Designing an antibody against a bacterial carrier domain-containing protein

The target is a bacterial carrier domain-containing protein: MYLEIQETLKQFISEELLNTRDTIDGDDNLLIDGMVDSIGMLRLVAFIEESYNLKVPYEDLTIENFGTVTVIADYLQRRQVSKN

The starting antibody Fv, numbered sequentially along each chain, is: VH: QVQLQQSDAELVKPGASVKISCKASGYTFTFPFIHWVKQKPEQGLEWIGYITLENGDTKYNEKFKGKATLTADKSSSTAYMQLNSLTSEDSAVYFCKMERGGYWGQGTTLTVSS VL: DIVMTQSQKFMSTSLGNRVSVTCKASQNVRIAVAWFQQKPGQSPKTLIYSASNRYSGVPDRFTGSGSGTDFTLTINNVQSEDLAEYFCQQDYKYPLTFGGGTKLEIK

Predicted complex (target, then binder):
């Protein structure tokens, strides 16, 4: 499930946000390097909320939680324990 | 209720090929990954790879490239694993599984015997 | 490949006791660890995902803990139906790898 979340996110980021067939790495920096801008991040959050049926509070939109695909997957794993 | 129904046990000769099926039903999520796992007595579990039912994307354990070929039929929600050039080392129970929800098929026993 | 080591091949306990099955990863896998139960002659059943989360229908006497490299499945108030082999698995990096298993015997 952890790797499946990453594969799903990588595909969305590459194809929908970056318009490329090239694979990104799970540790590629999404925010600091400007790979994903603020509009792209909002689209990514909407995709996550629909795909995993959860709400992401705006206070969770931090570099610690969303800076890479790897940390997003970690965040989503923790949210399955805390969601209700 | 999610169910993974696998095809029946197979008894085959060395050098042959076999195709094992895994029919998924009852899932509601949009990105079902079907993983394949090999279990030999006393040797534990080995991950073979996955296929996505939505678009047929695959990932293989390098150890099984050339041995296993994963395909899917989206309309029937069925994943397939073909095993080629069978030897006695391929005798095992093969499981399909869906990581999301933690579901396992019932297993398919493959016996390769001369 | 990430090696998952279950140092105890066999464990023996009595009904009502608490038992802990351990698993060590050869490198940091964060919380990307699952635990499976396999009863004799049956398919595996997933108990725990993400180190500590129980799947629906798993009794709360099963608890998972740990992060990084050291992981534990704890069975409180062991029941006769807990006679099984228990496996850990990492899904942090490909290929997915399993521990060698721990067989729990109940006296």
């Amino acid at each position: 499930m952890y790797l499946e979340i990453q594969e799903t996110l990588k595909q969305f980021i590459s194809e929908e946000l970056l318009n490329t067939r090239d694979t990104i790495d799970g540790d590629d920096n999404l925010l600091i390097d400007g790979m994903v801008d603020s509009i792209g991040m909002l689209r990514l959050v909407a995709f996550i909320e629909e795909s995993y049926n959860l709400k992401v509070p705006y206070e969770d939109l931090t570099i610690e939680n969303f800076g890479t695909v790897t940390v997003i997957a970690d965040y989503l794993q923790r949210r399955q324990v805390s969601k209700n | 209720q999610v169910q993974l129904q696998q095809s029946d046990a197979e008894l085959v000769k060395p050098g042959a090929s076999v195709k094992i099926s895994c029919k998924a039903s009852g899932y509601t999520f949009t990105f079902p990954f079907i993983h394949w796992v090999k279990q030999k007595p006393e040797q534990g579990l080995e991950w073979i790879g996955y296929i996505t039912l939505e678009n047929g994307d695959t990932k293989y354990n390098e150890k099984f490239k050339g041995k296993a070929t994963l395909t899917a039929d989206k309309s029937s929600s069925t994943a397939y694993m073909q095993l080629n050039s069978l030897t006695s080392e391929d005798s095992a129970v093969y499981f399909c599984k869906m990581e999301r929800g933690g579901y396992w098929g019932q297993g398919t026993t493959l016996t390769v015997s001369s | 490949d990430i090696v998952m080591t279950q140092s105890q091949k066999f464990m023996s306990t009595s009904l009502g006791n608490r038992v802990s099955v351990t698993c060590k990863a050869s490198q940091n896998v964060r919380i990307a660890v699952a635990w499976f139960q396999q009863k004799p002659g049956q398919s595996p059943k997933t108990l725990i995902y993400s180190a500590s989360n129980r799947y629906s229908g798993v009794p709360d006497r099963f608890t998972g803990s740990g992060s990084g490299t050291d992981f534990t499945l704890t069975i409180n108030n062991v029941q006769s139906e807990d006679l099984a082999e228990y496996f850990c698995q990492q899904d942090y990096k490909y290929p997915l790898t399993f521990g060698g298993g721990t067989k729990l015997e109940i006296k």

Every structure and change in binding described here is a computational prediction, not an experimental observation.

What happens when heavy glutamate 99 changes to isoleucine? The variant ranks higher and becomes the working design. The glutamate hydrogen-bonds to the backbone of target Met1, whereas isoleucine rests against Met1 and Glu4. Removing a negative charge beside the acidic Glu4 plausibly outweighs the lost bond.

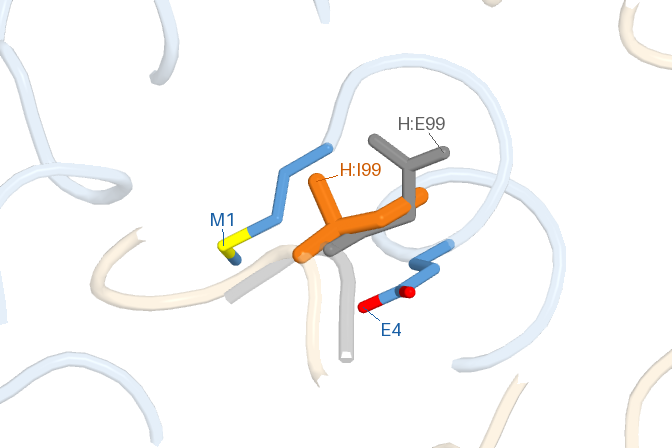
Heavy glutamate 99 to isoleucine, with the old side chain gray, the new one orange, and target Met1 and Glu4 blue. Here and below, any dashes link polar atoms that lie close in one sampled model; some don't hold up in repeat predictions, and the text doesn't count them.

How about heavy aspartate 57 to methionine with light lysine 93 to glutamate? The pair is predicted to be neutral and is not kept. Both positions lie at the rim: the methionine only grazes target Glu7 and Gln11, and light residue 93 brushes target Leu3 whichever charge it carries.

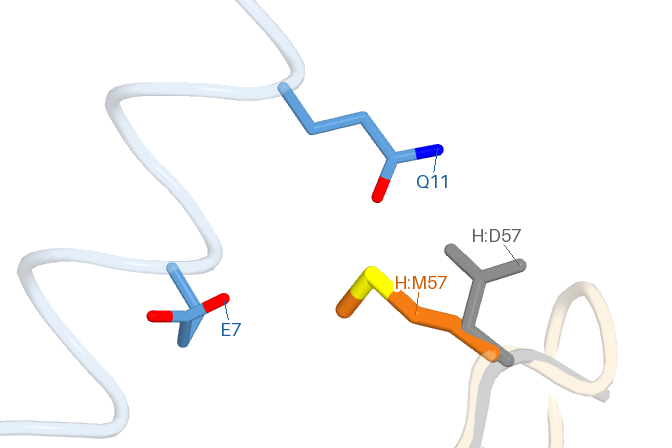
Heavy aspartate 57 to methionine, near target Glu7 and Gln11.

What if light lysine 93 to glutamate comes instead with heavy phenylalanine 31 to tyrosine and light asparagine 53 to glycine? This is a better predicted binder, and all three mutations carry forward. Where heavy Phe31 leans on target Thr8, the tyrosine also reaches Gln11, Phe12 and Phe47. The pose shifts, and heavy Asn55 gains a hydrogen bond to target Glu15. Both light positions remain marginal, so the tyrosine is the likeliest contributor, though it is not tested alone.

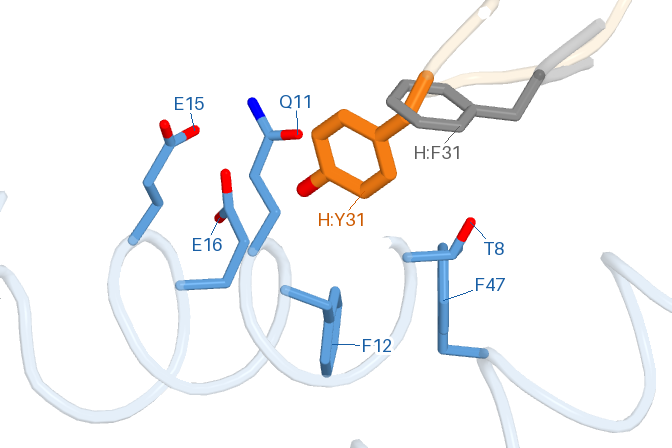
Heavy phenylalanine 31 to tyrosine, with target Thr8, Gln11, Phe12 and Phe47.

Where do heavy threonine 30 to asparagine, light serine 50 to isoleucine and light glutamate 93 to glycine take us? The variant ranks far lower and is dropped. Light Ile50 lies against target Gln77 and Gln80 but cannot make serine's hydrogen bond to Gln77. Heavy Tyr31 also loses target Phe12, and heavy Asn55 loses target Glu15. The new packing apparently cannot repay these losses.

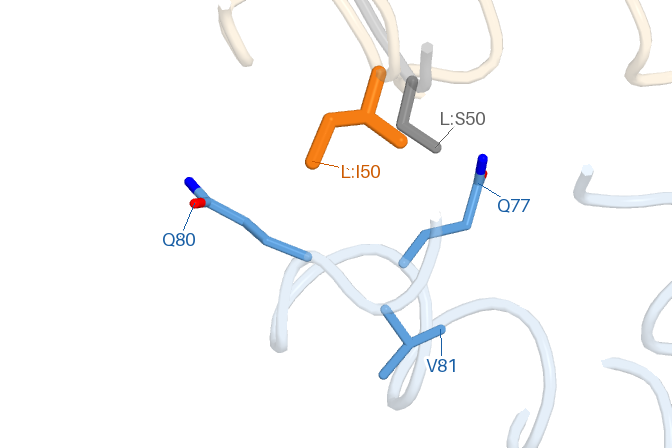
Light serine 50 to isoleucine, beside target Gln77, Gln80 and Val81.

How does heavy aspartate 57 to methionine fare on its own? It is predicted to be deleterious, so aspartate stays. The aspartate has no steady contact here, and methionine merely skims target Glu7 and Gln11. The cost may be indirect: although contacts appear at target Ser82, heavy Tyr31 and Asn55 again let go of target Phe12 and Glu15.

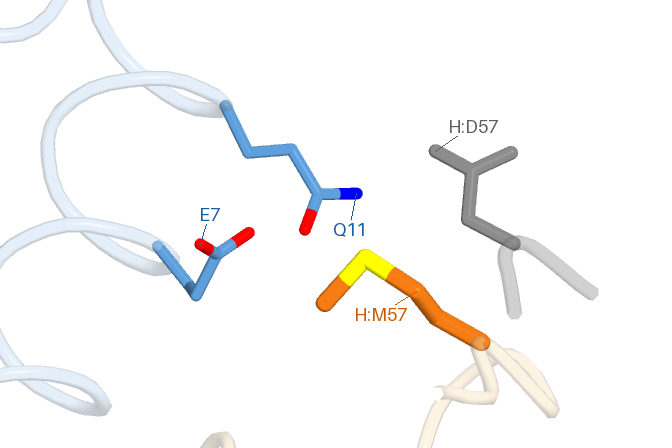
Heavy aspartate 57 to methionine, with target Glu7 and Gln11.

What follows from changing light aspartate 91 to methionine? By the model, the antibody is far less likely to bind, and the mutation is discarded. The aspartate hydrogen-bonds to the backbone of target Met1 and Tyr2, while its own backbone pairs with that of Leu3. With methionine, the model cannot place the antibody reliably. A carboxylate probably anchors the target's amino terminus in a way a hydrophobic side chain cannot.

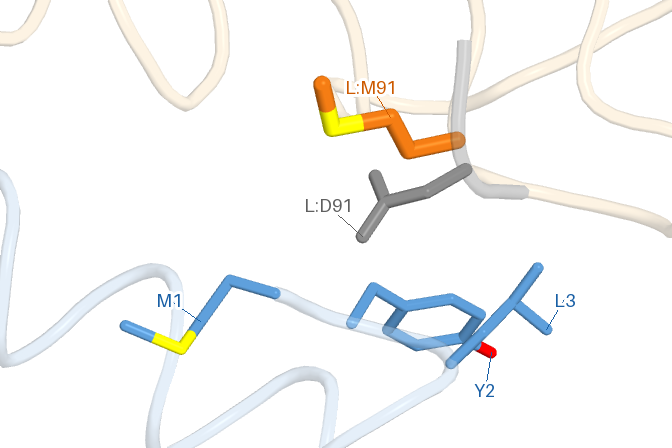
Light aspartate 91 to methionine, at target Met1, Tyr2 and Leu3.

And heavy threonine 52 to methionine together with light tyrosine 55 to glutamate? This variant is superior by the score and becomes the working design. The longer methionine settles against target Gln11, which threonine hardly reaches, while light residue 55 gives up a faint contact with target Met1. Heavy Tyr31 takes over the bond to target Glu15 from heavy Asn55, and heavy Thr30 meets target Phe47. A closer fit along this helix may explain the gain.

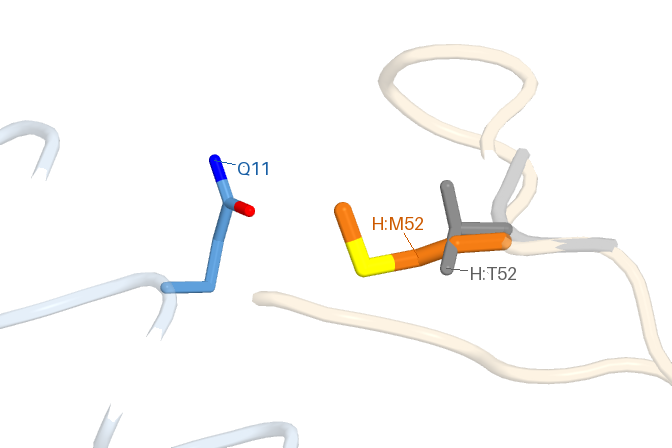
Heavy threonine 52 to methionine, next to target Gln11.

What comes of light arginine 30 to serine, with light glutamate 55 back to tyrosine? The combination is predicted to be beneficial, and both are kept. Arginine's salt bridge to target Asp74 gives way to a serine hydrogen bond with target Arg78, and light Tyr55 again grazes target Met1. Heavy Asp57 now bonds to target Gln11. Taking a positive charge away from Arg78 could help, but the two mutations' effects are not separated.

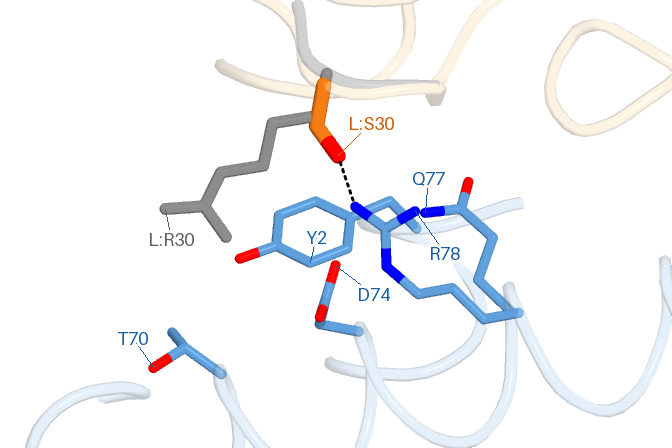
Light arginine 30 to serine, with target Asp74, Gln77 and Arg78.

How does the model judge light isoleucine 31 to valine plus light arginine 54 to tryptophan? The result is a poorer predicted binder and is set aside. Light Ile31 spans target Gln77 and Arg78, while the shorter valine holds only Gln77, and light Ser30 loses its bond to Arg78. The tryptophan finds no lasting partner. Isoleucine's extra reach seems useful here.

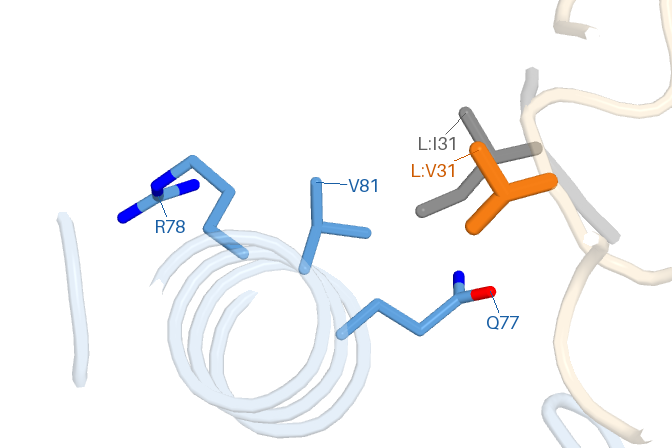
Light isoleucine 31 to valine, near target Gln77, Arg78 and Val81.

What about light glutamate 93 to aspartate? It ranks about the same, and glutamate is retained. Either acid only brushes target Leu3, as suits a peripheral position. Elsewhere, the bond to target Glu15 passes from heavy Tyr31 to heavy Asn55.

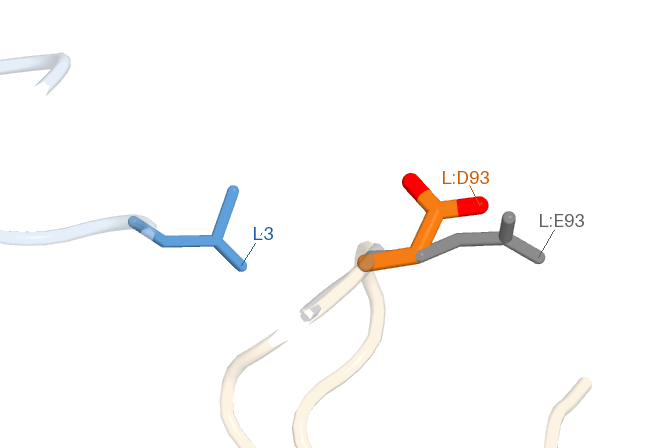
Light glutamate 93 to aspartate, beside target Leu3.

What does heavy asparagine 55 to tyrosine do? The prediction is neutral, leaving the working design unchanged. A hydrogen bond to target Gln11 is traded for ring packing against target Glu15 and Arg21, and heavy Tyr31 loses its bond to Glu15. Gains and losses appear to cancel.

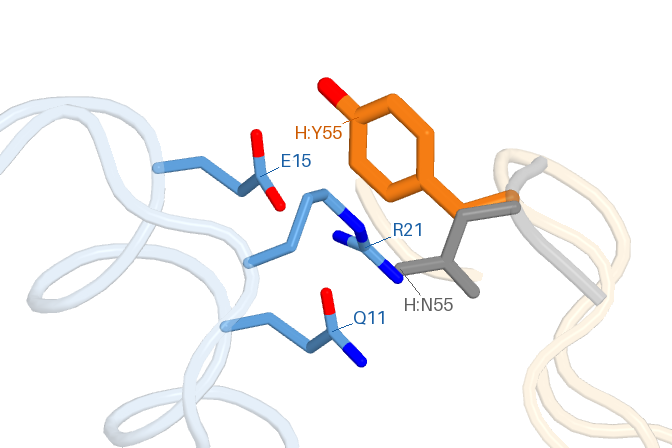
Heavy asparagine 55 to tyrosine, with target Gln11, Glu15 and Arg21.

What if heavy aspartate 57 goes to tyrosine, light serine 30 to histidine and light isoleucine 31 to valine? The variant is far inferior by the score and is not adopted. Neither new ring finds a stable contact, so the hydrogen bonds these positions make to target Gln11 and Arg78 vanish. Valine again falls short of Arg78, and heavy His35 loses its bond to target Glu4. The damage is probably shared between the chains.

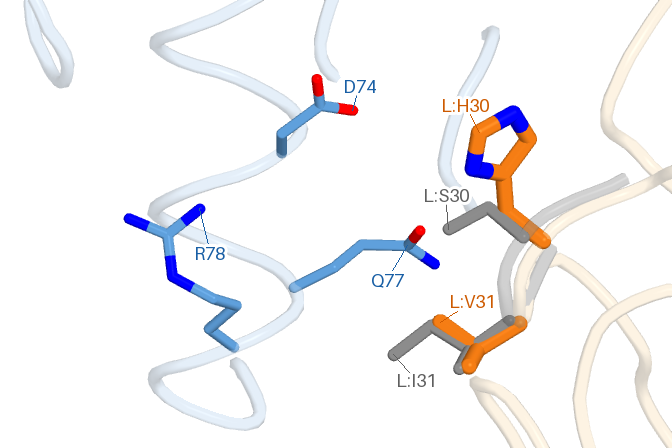
Light isoleucine 31 to valine and serine 30 to histidine, with target Asp74, Gln77 and Arg78.

What happens on returning heavy tyrosine 31 to phenylalanine and heavy methionine 52 to threonine? The design ranks lower, so tyrosine and methionine remain. Without a hydroxyl, the ring cannot hydrogen-bond to target Glu15, and in a shifted pose it sits on Thr8 and Gln11, leaving Phe12 and Phe47. Threonine loses methionine's by now slight touch on target Gln11. This supports the pair without telling us which matters more.

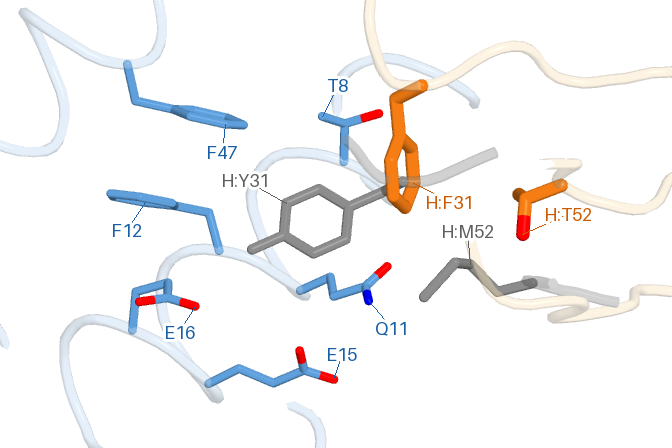
Heavy tyrosine 31 to phenylalanine and methionine 52 to threonine, with target Thr8, Gln11, Phe12, Glu15 and Phe47.

How do light tyrosine 49 to asparagine, tyrosine 92 to asparagine and tyrosine 94 to serine fare together? They are predicted to be strongly deleterious and are rejected. Light Tyr49 covers target Met1 and Val81 and bonds to Asn84, light Tyr92 lies against target Tyr2, and light Tyr94 engages target Leu3 and Glu7. The replacements manage only a contact with target Ser82 and glancing ones with Tyr2 and Leu3, and the pose moves. Small polar groups presumably cannot fill the space the rings leave.

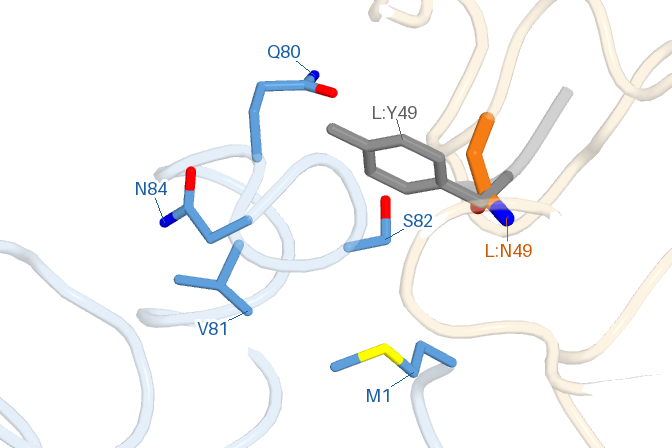
Light tyrosine 49 to asparagine, near target Met1, Val81, Ser82 and Asn84.

What would you expect from heavy tyrosine 31 to arginine, heavy tyrosine 50 to valine and light alanine 32 to glycine? The model finds binding much less likely, and none is kept. Arginine bonds to target Gln11 and retains Phe47, but misses Phe12 and Glu15. Valine forfeits the packing and hydrogen bond at target Glu7, and glycine lacks the methyl group that meets target Tyr2. Any of these losses could contribute.

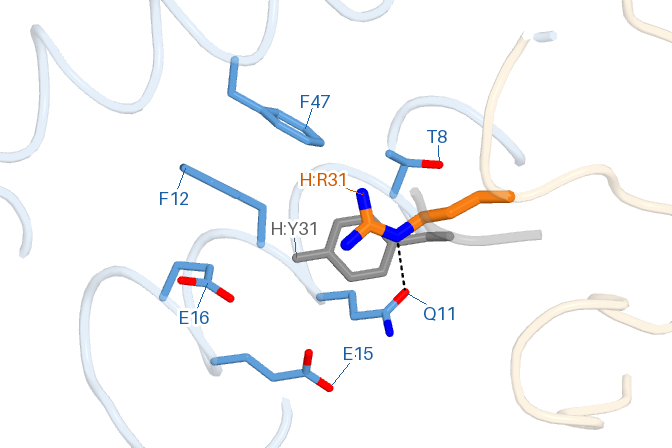
Heavy tyrosine 31 to arginine, with target Gln11, Phe12, Glu15 and Phe47.

And what of heavy phenylalanine 33 to histidine, heavy tyrosine 50 to lysine and light serine 52 to valine? This is a far poorer predicted binder, and the working design stands. Histidine hydrogen-bonds to target Glu4, lysine forms a salt bridge with target Glu7, and valine nestles against target Val81, so the new contacts do not explain the fall. Losses may: heavy residue 33 leaves target Thr8, and the bonds from heavy Tyr31 and Asp57 to target Glu15 and Gln11 disappear.

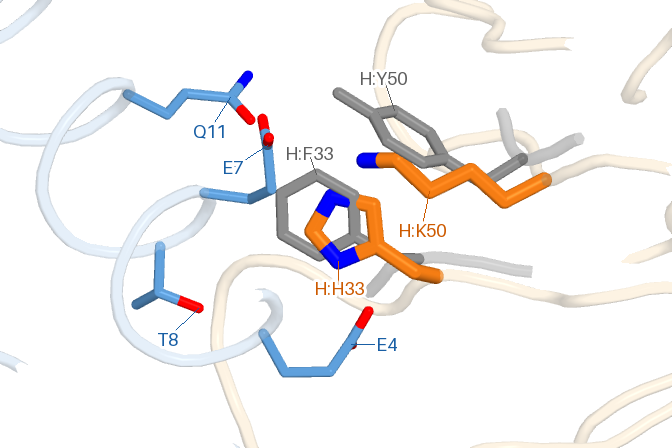
Heavy phenylalanine 33 to histidine and tyrosine 50 to lysine, with target Glu4, Glu7, Thr8 and Gln11.

The best design overall carries heavy Tyr31, Met52 and Ile99 with light Ser30, Gly53 and Glu93. It ranks far above the start, with a confidently predicted interface: VH: QVQLQQSDAELVKPGASVKISCKASGYTFTYPFIHWVKQKPEQGLEWIGYIMLENGDTKYNEKFKGKATLTADKSSSTAYMQLNSLTSEDSAVYFCKMIRGGYWGQGTTLTVSS VL: DIVMTQSQKFMSTSLGNRVSVTCKASQNVSIAVAWFQQKPGQSPKTLIYSASGRYSGVPDRFTGSGSGTDFTLTINNVQSEDLAEYFCQQDYEYPLTFGGGTKLEIK

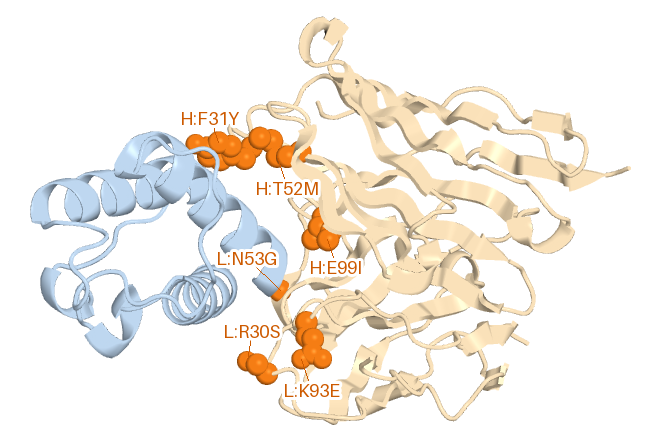
The final complex, with the target pale blue, the antibody pale orange and the side chains that differ from the start as orange spheres.

So what does this target want? Along its helix from Glu4 to Glu15, the predictions favor aromatic packing joined to hydrogen bonds: tyrosine at heavy 31 and 50, phenylalanine at heavy 33, and polar partners in heavy His35 and Asp57. Near target Met1 and Glu4, they prefer hydrophobic isoleucine to glutamate at heavy 99. Around the target's two ends, they favor light Asp91 holding the amino-terminal backbone, supported by light Tyr49, Tyr92 and Tyr94. At target Gln77 and Arg78, they favor small hydroxyl side chains at light 30 and 50, with isoleucine at light 31.

Heavy 55 tolerates tyrosine, and light 93 takes either acid. The predictions disfavor methionine at light 91 or heavy 57 and, on the evidence of combined mutations, shrinking the interface rings, trading them for positive charges, or enlarging the hydrogen-bonding serines.